The starting design is a 74-residue minibinder that lays its first helix and third strand against a phosphotransferase from Bacillales.

Target: MVNELFNHYVKYDQNASWGRLDGIPQQTWYDFNRSSLESARTNIRDLLPNEDYFKVESIVERIASVEKQETKYLLHGDTGVHNLVFQNNTLSGIIDPSPMVGPIIYDFTYAFCSSSDDLNIETLLSTFSLLKQVPIEETRLIEEVIFQLYTRIGICIRVHPHDLEGYLKAWEYWKQLS

Starting design: GITDTRIKRIIQLAKLLAPLIIVIHGVDDDTEIDTRLEYDYDDDGNVDKVTVVLSFVDSDGNEVEFRIIYRVNQ

This is the structural model for those sequences.
């Protein structure tokens, strides 16, 4: 996935809005992240303590405080191993894309959190080492995963409730790493 | 069932992804890309998949088909 998709992502019009191309345009990446956080909180309700929301809110605020000119990329927007088709080891198709404007790390962490299997730090660092153009520190990388996992739990409650137990177990592991 | 509005949205989204497909296959921005739709049906005869097939010639002269697959009712 990393060598066949994420390392091939192309820059988008840097004057374009952030977010899903068929959704509400966002003026900043912070606005997109803030919207995602509040949507997740609405779905999570009392399933997780308010402390967990405030931890993730602090992460979103820290991302914004050091957010410089983030480069706009055209993203798949719904990455997972089952959404890629290969022929002769070449990417020959994609499944159910939701194209969006965002940073590459969004799709990478979305894909990493798209299954609760192997959702651990060793796997994260091994796969992240293959990304060519995302120079972020390990602390920031872990924060990006914690945020994505929180939003994944929110989605899971609404859409995939049978998967929720696996993600809640992963959440207890991941929230302790920041 | 799938509607004309949904099909138009699928085609529009497929066209927005063309720049990514171009880079993956190493072709020029001005490469001619042909499009067509393929439909797959469930046992009841309802459309369960719509594929936008992009056809072009890559920089090595090979004919390539790239598939953008939308599963109905996902």
């Amino acid at each position: 996935m990393v060598n066949e998709l994420f390392n091939h992502y192309v820059k988008y019009d840097q004057n374009a809005s952030w977010g899903r191309l068929d959704g509400i345009p966002q003026q900043t990446w912070y606005d997109f992240n803030r919207s995602s956080l509040e949507s997740a909180r609405t779905n999570i309700r009392d399933l997780l303590p308010n402390e967990d929301y405030f931890k993730v809110e602090s992460i979103v605020e820290r991302i914004a405080s050091v957010e410089k000119q983030e480069t706009k990329y055209l993203l798949h927007g719904d990455t997972g191993v089952h959404n890629l088709v290969f022929q002769n080891n070449t990417l020959s198709g994609i499944i159910d894309p939701s194209p969006m404007v965002g940073p590459i790390i969004y799709d990478f962490t979305y894909a990493f959190c798209s299954s609760s299997d192997d959702l651990n730090i060793e796997t994260l660092l091994s796969t992240f080492s293959l990304l060519k153009q995302v120079p972020i520190e390990e602390t920031r990388l872990i924060e990006e995963v914690i945020f994505q996992l929180y939003t994944r739990i929110g989605i899971c409650i609404r859409v995939h409730p049978h998967d929720l137990e696996g993600y809640l177990k992963a959440w207890e592991y991941w929230k302790q790493l920041s | 069932g799938i509607t004309d509005t949904r099909i138009k949205r699928i085609i529009q989204l497929a066209k927005l992804l063309a720049p990514l497909i171009i880079v993956i296959h190493g072709v020029d921005d001005d490469t001619e890309i042909d499009t067509r739709l393929e439909y797959d049906y469930d046992d009841d005869g309802n459309v369960d998949k719509v594929t936008v097939v992009l056809s072009f010639v890559d920089s090595d002269g090979n004919e390539v088909e790239f598939r953008i697959i939308y599963r109905v009712n996902q």

Every structure and binding outcome here is computed, and nothing has been measured.

The binder's strand pairs with a target strand through backbone hydrogen bonds, from R67 to target S92 and I94, and from I69 to target I94 and D96. Binder F66 covers target L91 through I94, and binder R71 forms a salt bridge with target D96. On the helix, L13 and L17 lean on target P99, while L20, V23 and I24 meet the target stretch from H8 to V10. Each variant mutates the incumbent, the best binder so far, and is compared with it.

## L13R

Here L13R raises predicted binding and becomes the incumbent. The leucine only rests on target P99, whereas arginine keeps that contact and adds a salt bridge to target D22. The charge pair may help in this setting, but it need not be the cause, since binder L16 and Y70 also gain contacts.

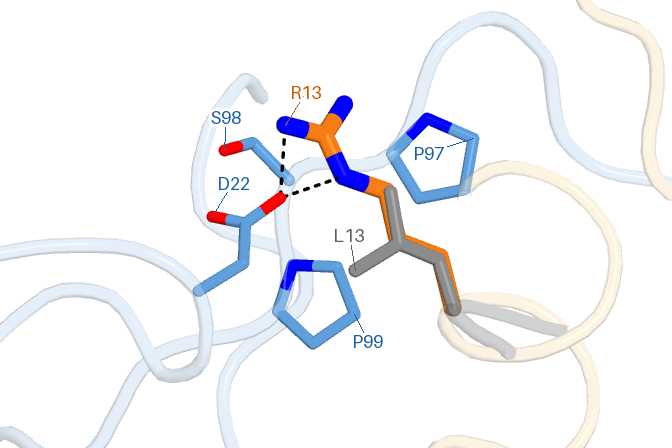
L13R beside target D22, P97 and P99, with the old side chain gray, the new one orange and target residues blue. Throughout, dashed lines are the polar contacts of just the one model drawn; the text follows the consensus of the predictions, so the two can differ.

## I69N

I69N leaves the design a far weaker binder in the prediction. Asparagine keeps both the strand pairing and the contact with target I95, although binder Y70 loses a hydrogen bond to the target backbone. Probably a polar amide is a poor partner for I95, and it favors a strand less than β-branched isoleucine does.

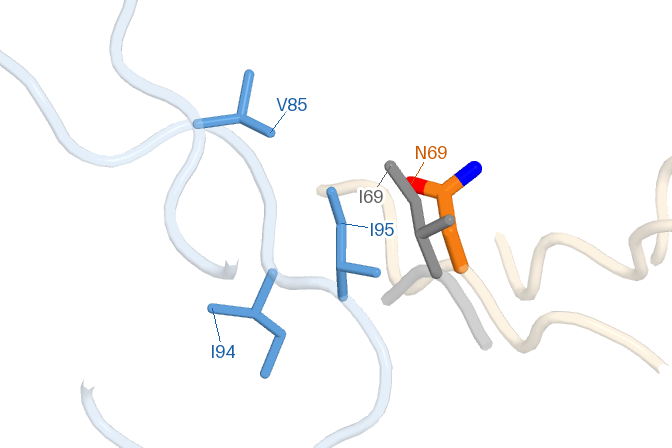
I69N with target V85, I94 and I95.

## R9K

With R9K, the complex is expected to be about as stable as before, so the incumbent stays. On the helix, arginine only grazes target D22, while lysine settles against it. The positive charge is conserved, which may be why little changes.

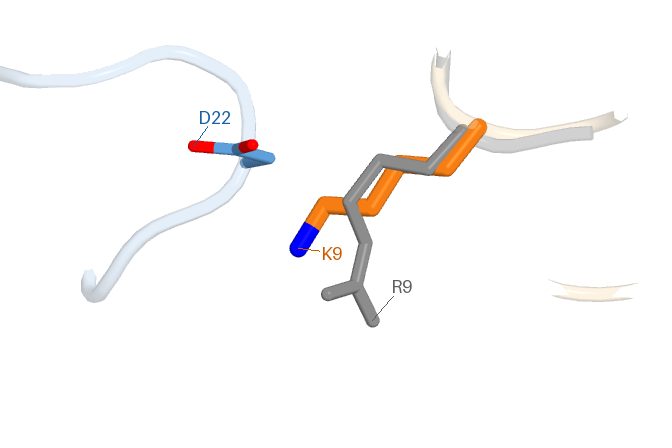
R9K with target D22.

## L17F

Here L17F raises predicted binding greatly, and it joins L13R in the incumbent. Leucine at this helix position touches target L74, P97 and P99; phenylalanine keeps these and also reaches H76 and I94. The larger ring seems to fill a mostly nonpolar hollow, outweighing contacts lost by binder L16 and Y70.

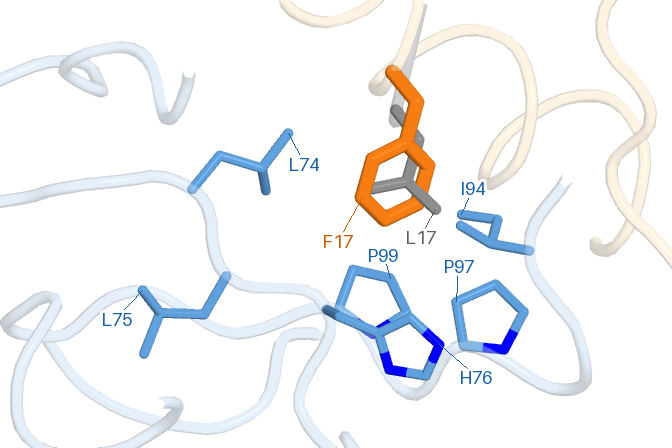
L17F among target L74, H76, I94, P97 and P99.

## R67H

R67H leaves a binder predicted to be about equally good, and it is not kept. Both residues bond to target S92 and I94 through the main chain, which presumably makes the side chain secondary.

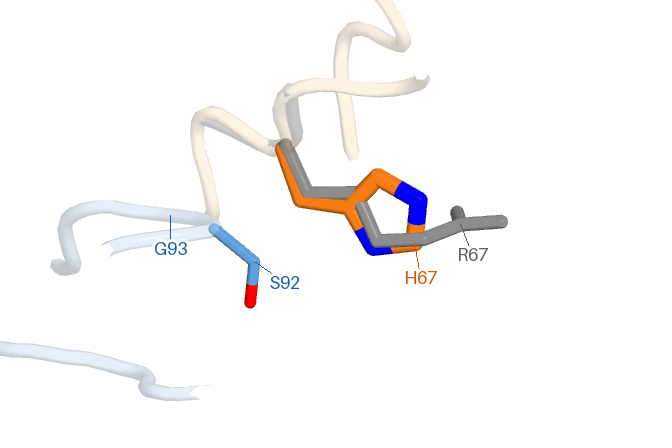
R67H with target S92 and G93.

## R13L/A18I/E63P

Assuming the binder acquires R13L/A18I/E63P, the modelled complex is about as stable as before, and the incumbent stands. Binder positions 18 and 63 have no steady contact with the target before or after. Position 13 gives up its salt bridge to target D22 but stays on P99, hinting that the bridge is dispensable here, though the other mutations could mask a cost.

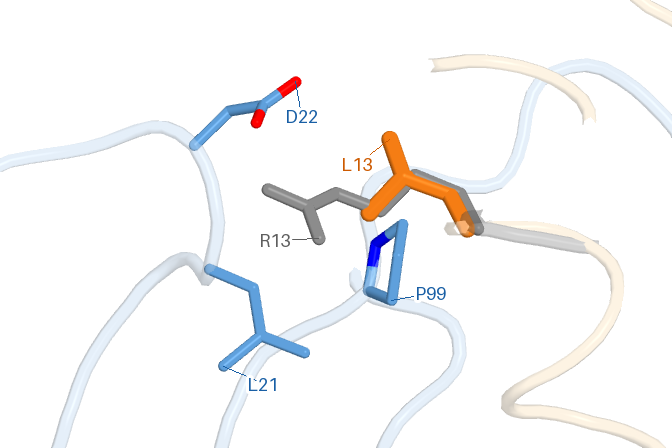
R13L with target L21, D22 and P99.

## Y70N

Here Y70N keeps predicted binding roughly steady and is not carried forward. Tyrosine lies against target P97, while the shorter asparagine only brushes D96 and P97. Either the ring contributes little, or a new hydrogen bond from binder R13 to the backbone of target P97 compensates.

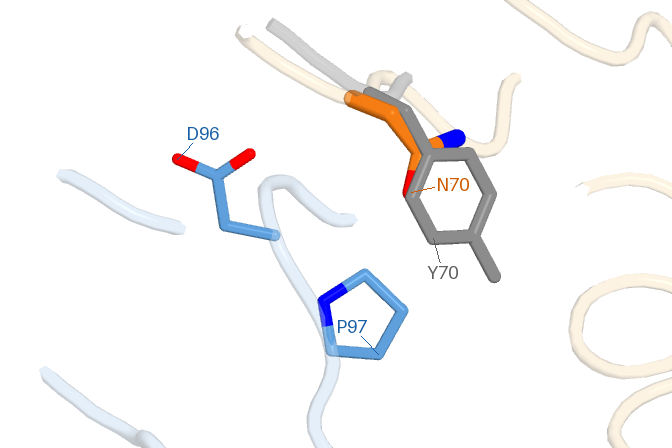
Y70N with target D96 and P97.

## I21V/E65T/I68V

I21V/E65T/I68V yields a stronger predicted binder, and all three mutations enter the incumbent. Before and after, binder position 21 has no steady target contact, 65 skims target S92, and 68 sits on target I94 and P97. The contacts do not explain the gain, and no single mutation can take the credit.

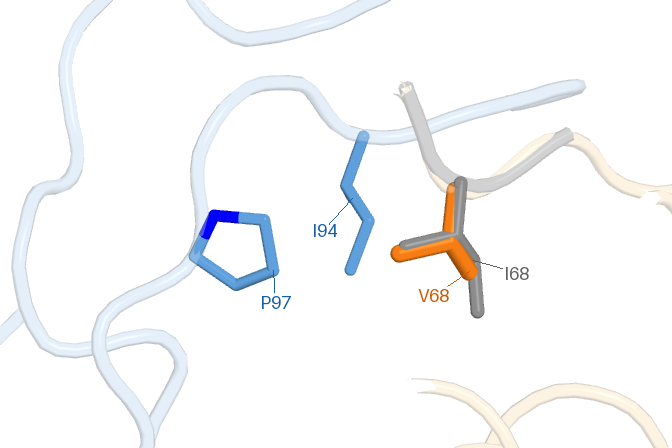
I68V with target I94 and P97.

## L16Y/F66T/I69S

With L16Y/F66T/I69S, the complex is predicted to be far less stable. Tyrosine makes fuller contact with target L21 and P99 than leucine does. However, threonine scarcely reaches the target stretch that binder F66 covers, and serine keeps the backbone bonds but lets go of target I95. Lost nonpolar packing along the strand is the likely cause, though this variant cannot apportion it.

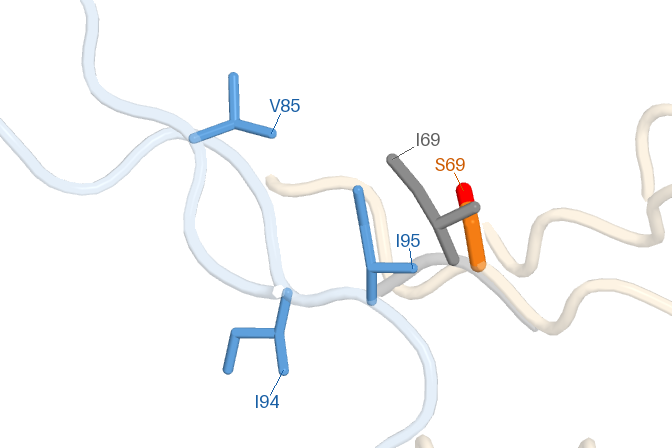
I69S with target V85, I94 and I95.

## F66V

Here F66V alone lowers predicted binding sharply. Phenylalanine spans target L91, S92, G93 and I94, while valine reaches only S92. Being nonpolar and suited to a strand is apparently not enough. Target G93 has no side chain, so it probably offers a flat surface for a broad ring.

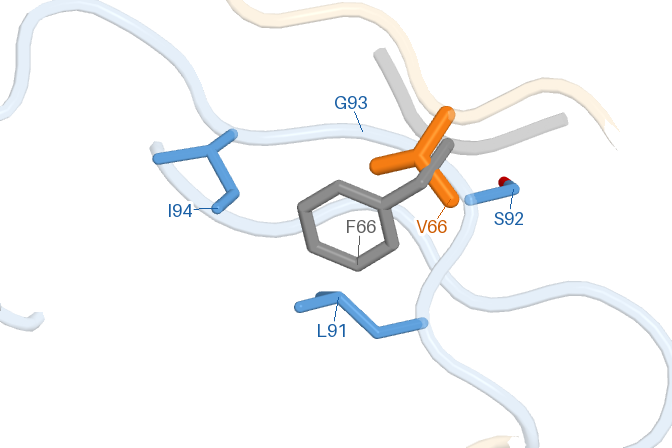
F66V with target L91, S92, G93 and I94.

## F17Q

F17Q leaves a much weaker binder in the model. Glutamine hydrogen-bonds to the backbone of target L75 and still touches P97, but loses the ring's packing against L74, H76, I94 and P99. The polar bond seems a poor return for vacating the hollow.

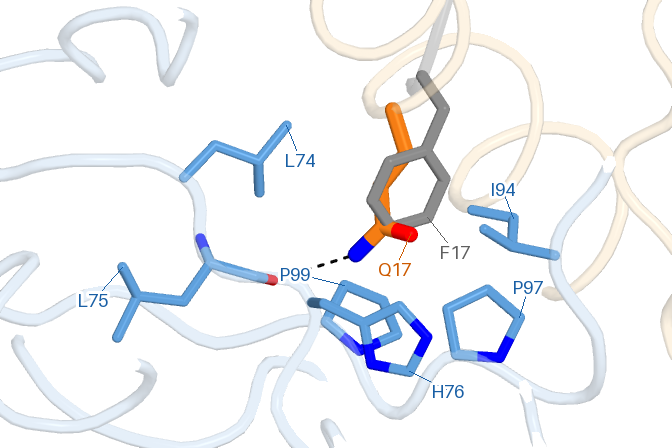
F17Q among target L74, L75, H76, I94, P97 and P99.

## I24R

Assuming the binder acquires I24R, the complex is expected to be about as stable as before, so isoleucine stays. Arginine preserves the contact with target H8, packs against L91, bonds to the backbones of E4 and L91, and forms a salt bridge with E4. The cost of desolvating and ordering a long, charged side chain may cancel these additions.

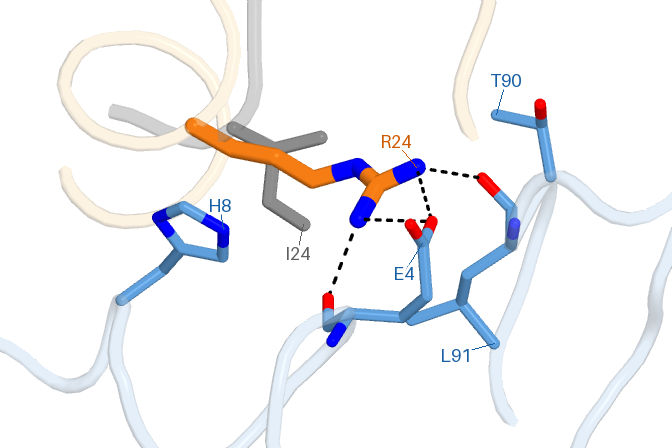
I24R with target E4, H8 and L91.

## R13L

Here R13L on its own keeps predicted binding about level, and the incumbent retains arginine. Leucine holds on to target L21 and P99 and loses the salt bridge to D22. Arginine's advantage in the starting design thus appears to depend on context, perhaps fading once binder F17 anchors the helix.

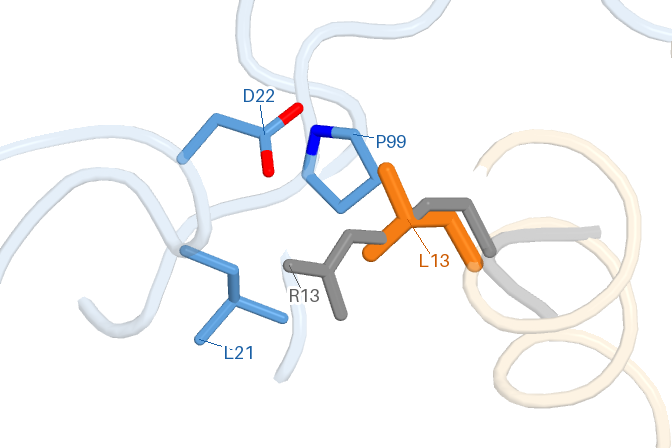
R13L with target L21, D22 and P99.

## V68A

V68A leaves the design a far weaker predicted binder. Valine touches both target I94 and P97, whereas alanine reaches only I94. Since isoleucine also spans the pair, the site seems to need more nonpolar bulk than a methyl group, and alanine's lower strand propensity may add to the cost.

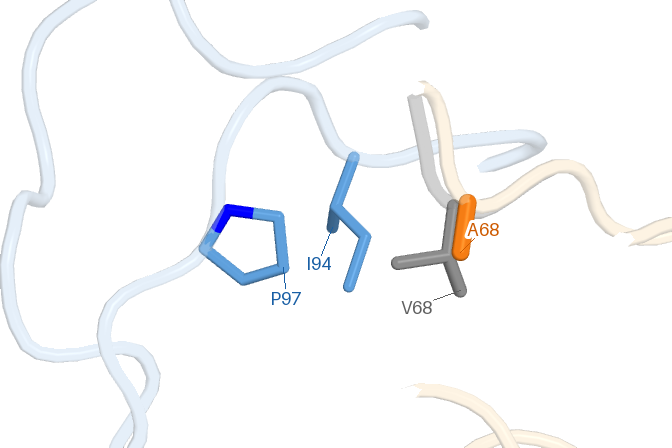
V68A with target I94 and P97.

## F17L

With F17L, the computed complex is much less stable. Leucine keeps target P97 and P99 but loses L74, H76 and I94. This mirrors the earlier gain from L17F and suggests that the ring's size and shape matter beyond simple hydrophobicity.

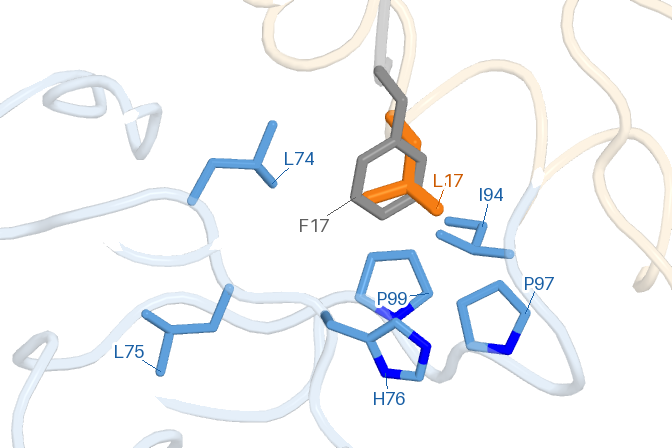
F17L among target L74, H76, I94, P97 and P99.

## F66N

Here F66N lowers predicted binding steeply. Asparagine hydrogen-bonds to the backbones of target L91 and G93, but of the ring's packing partners it retains only S92. As with valine, the loss of broad coverage is the likely reason.

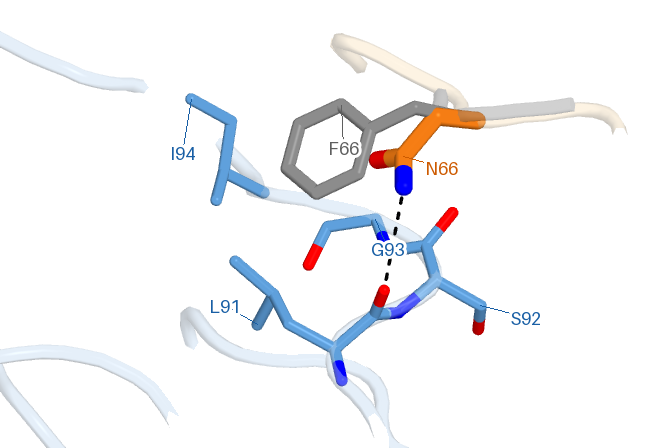
F66N with target L91, S92, G93 and I94.

## The design and its interface

The best design overall carries L13R/L17F/I21V/E65T/I68V. It is predicted to bind far better than the starting design, and its interface is modelled with confidence.

Final design: GITDTRIKRIIQRAKLFAPLVIVIHGVDDDTEIDTRLEYDYDDDGNVDKVTVVLSFVDSDGNEVTFRVIYRVNQ

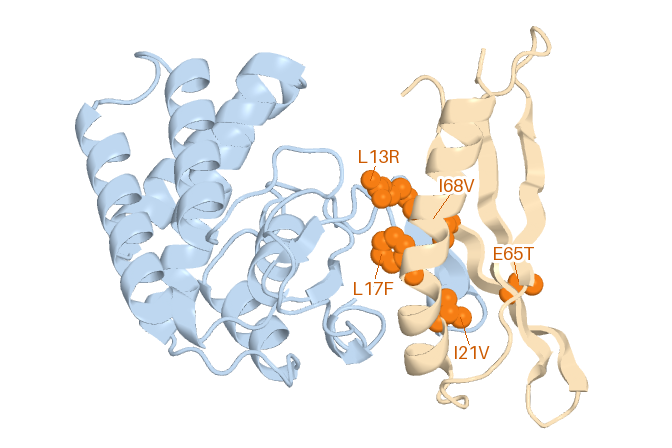
The whole final complex, with the target pale blue, the binder pale orange and the side chains that differ from the start as orange spheres.

Against this target, the predictions favor a paired strand supported by two aromatic anchors. Binder F17 fits among target L74, H76, I94, P97 and P99, and binder F66 lies across target L91 to I94. The strand also does best with β-branched, nonpolar residues: valine or isoleucine at binder position 68 against target I94 and P97, and isoleucine at 69 against target I95. Binder R71 pairs with target D96 in both the starting and final designs, but its importance is untested.

Binder positions 9, 24, 67 and 70 tolerate the substitutions tried, and position 13 takes arginine or leucine in the final setting. What the predictions disfavor is a smaller or polar residue in place of either ring, alanine at 68, or a polar residue at 69. At the two anchors, new hydrogen bonds do not make up for lost packing.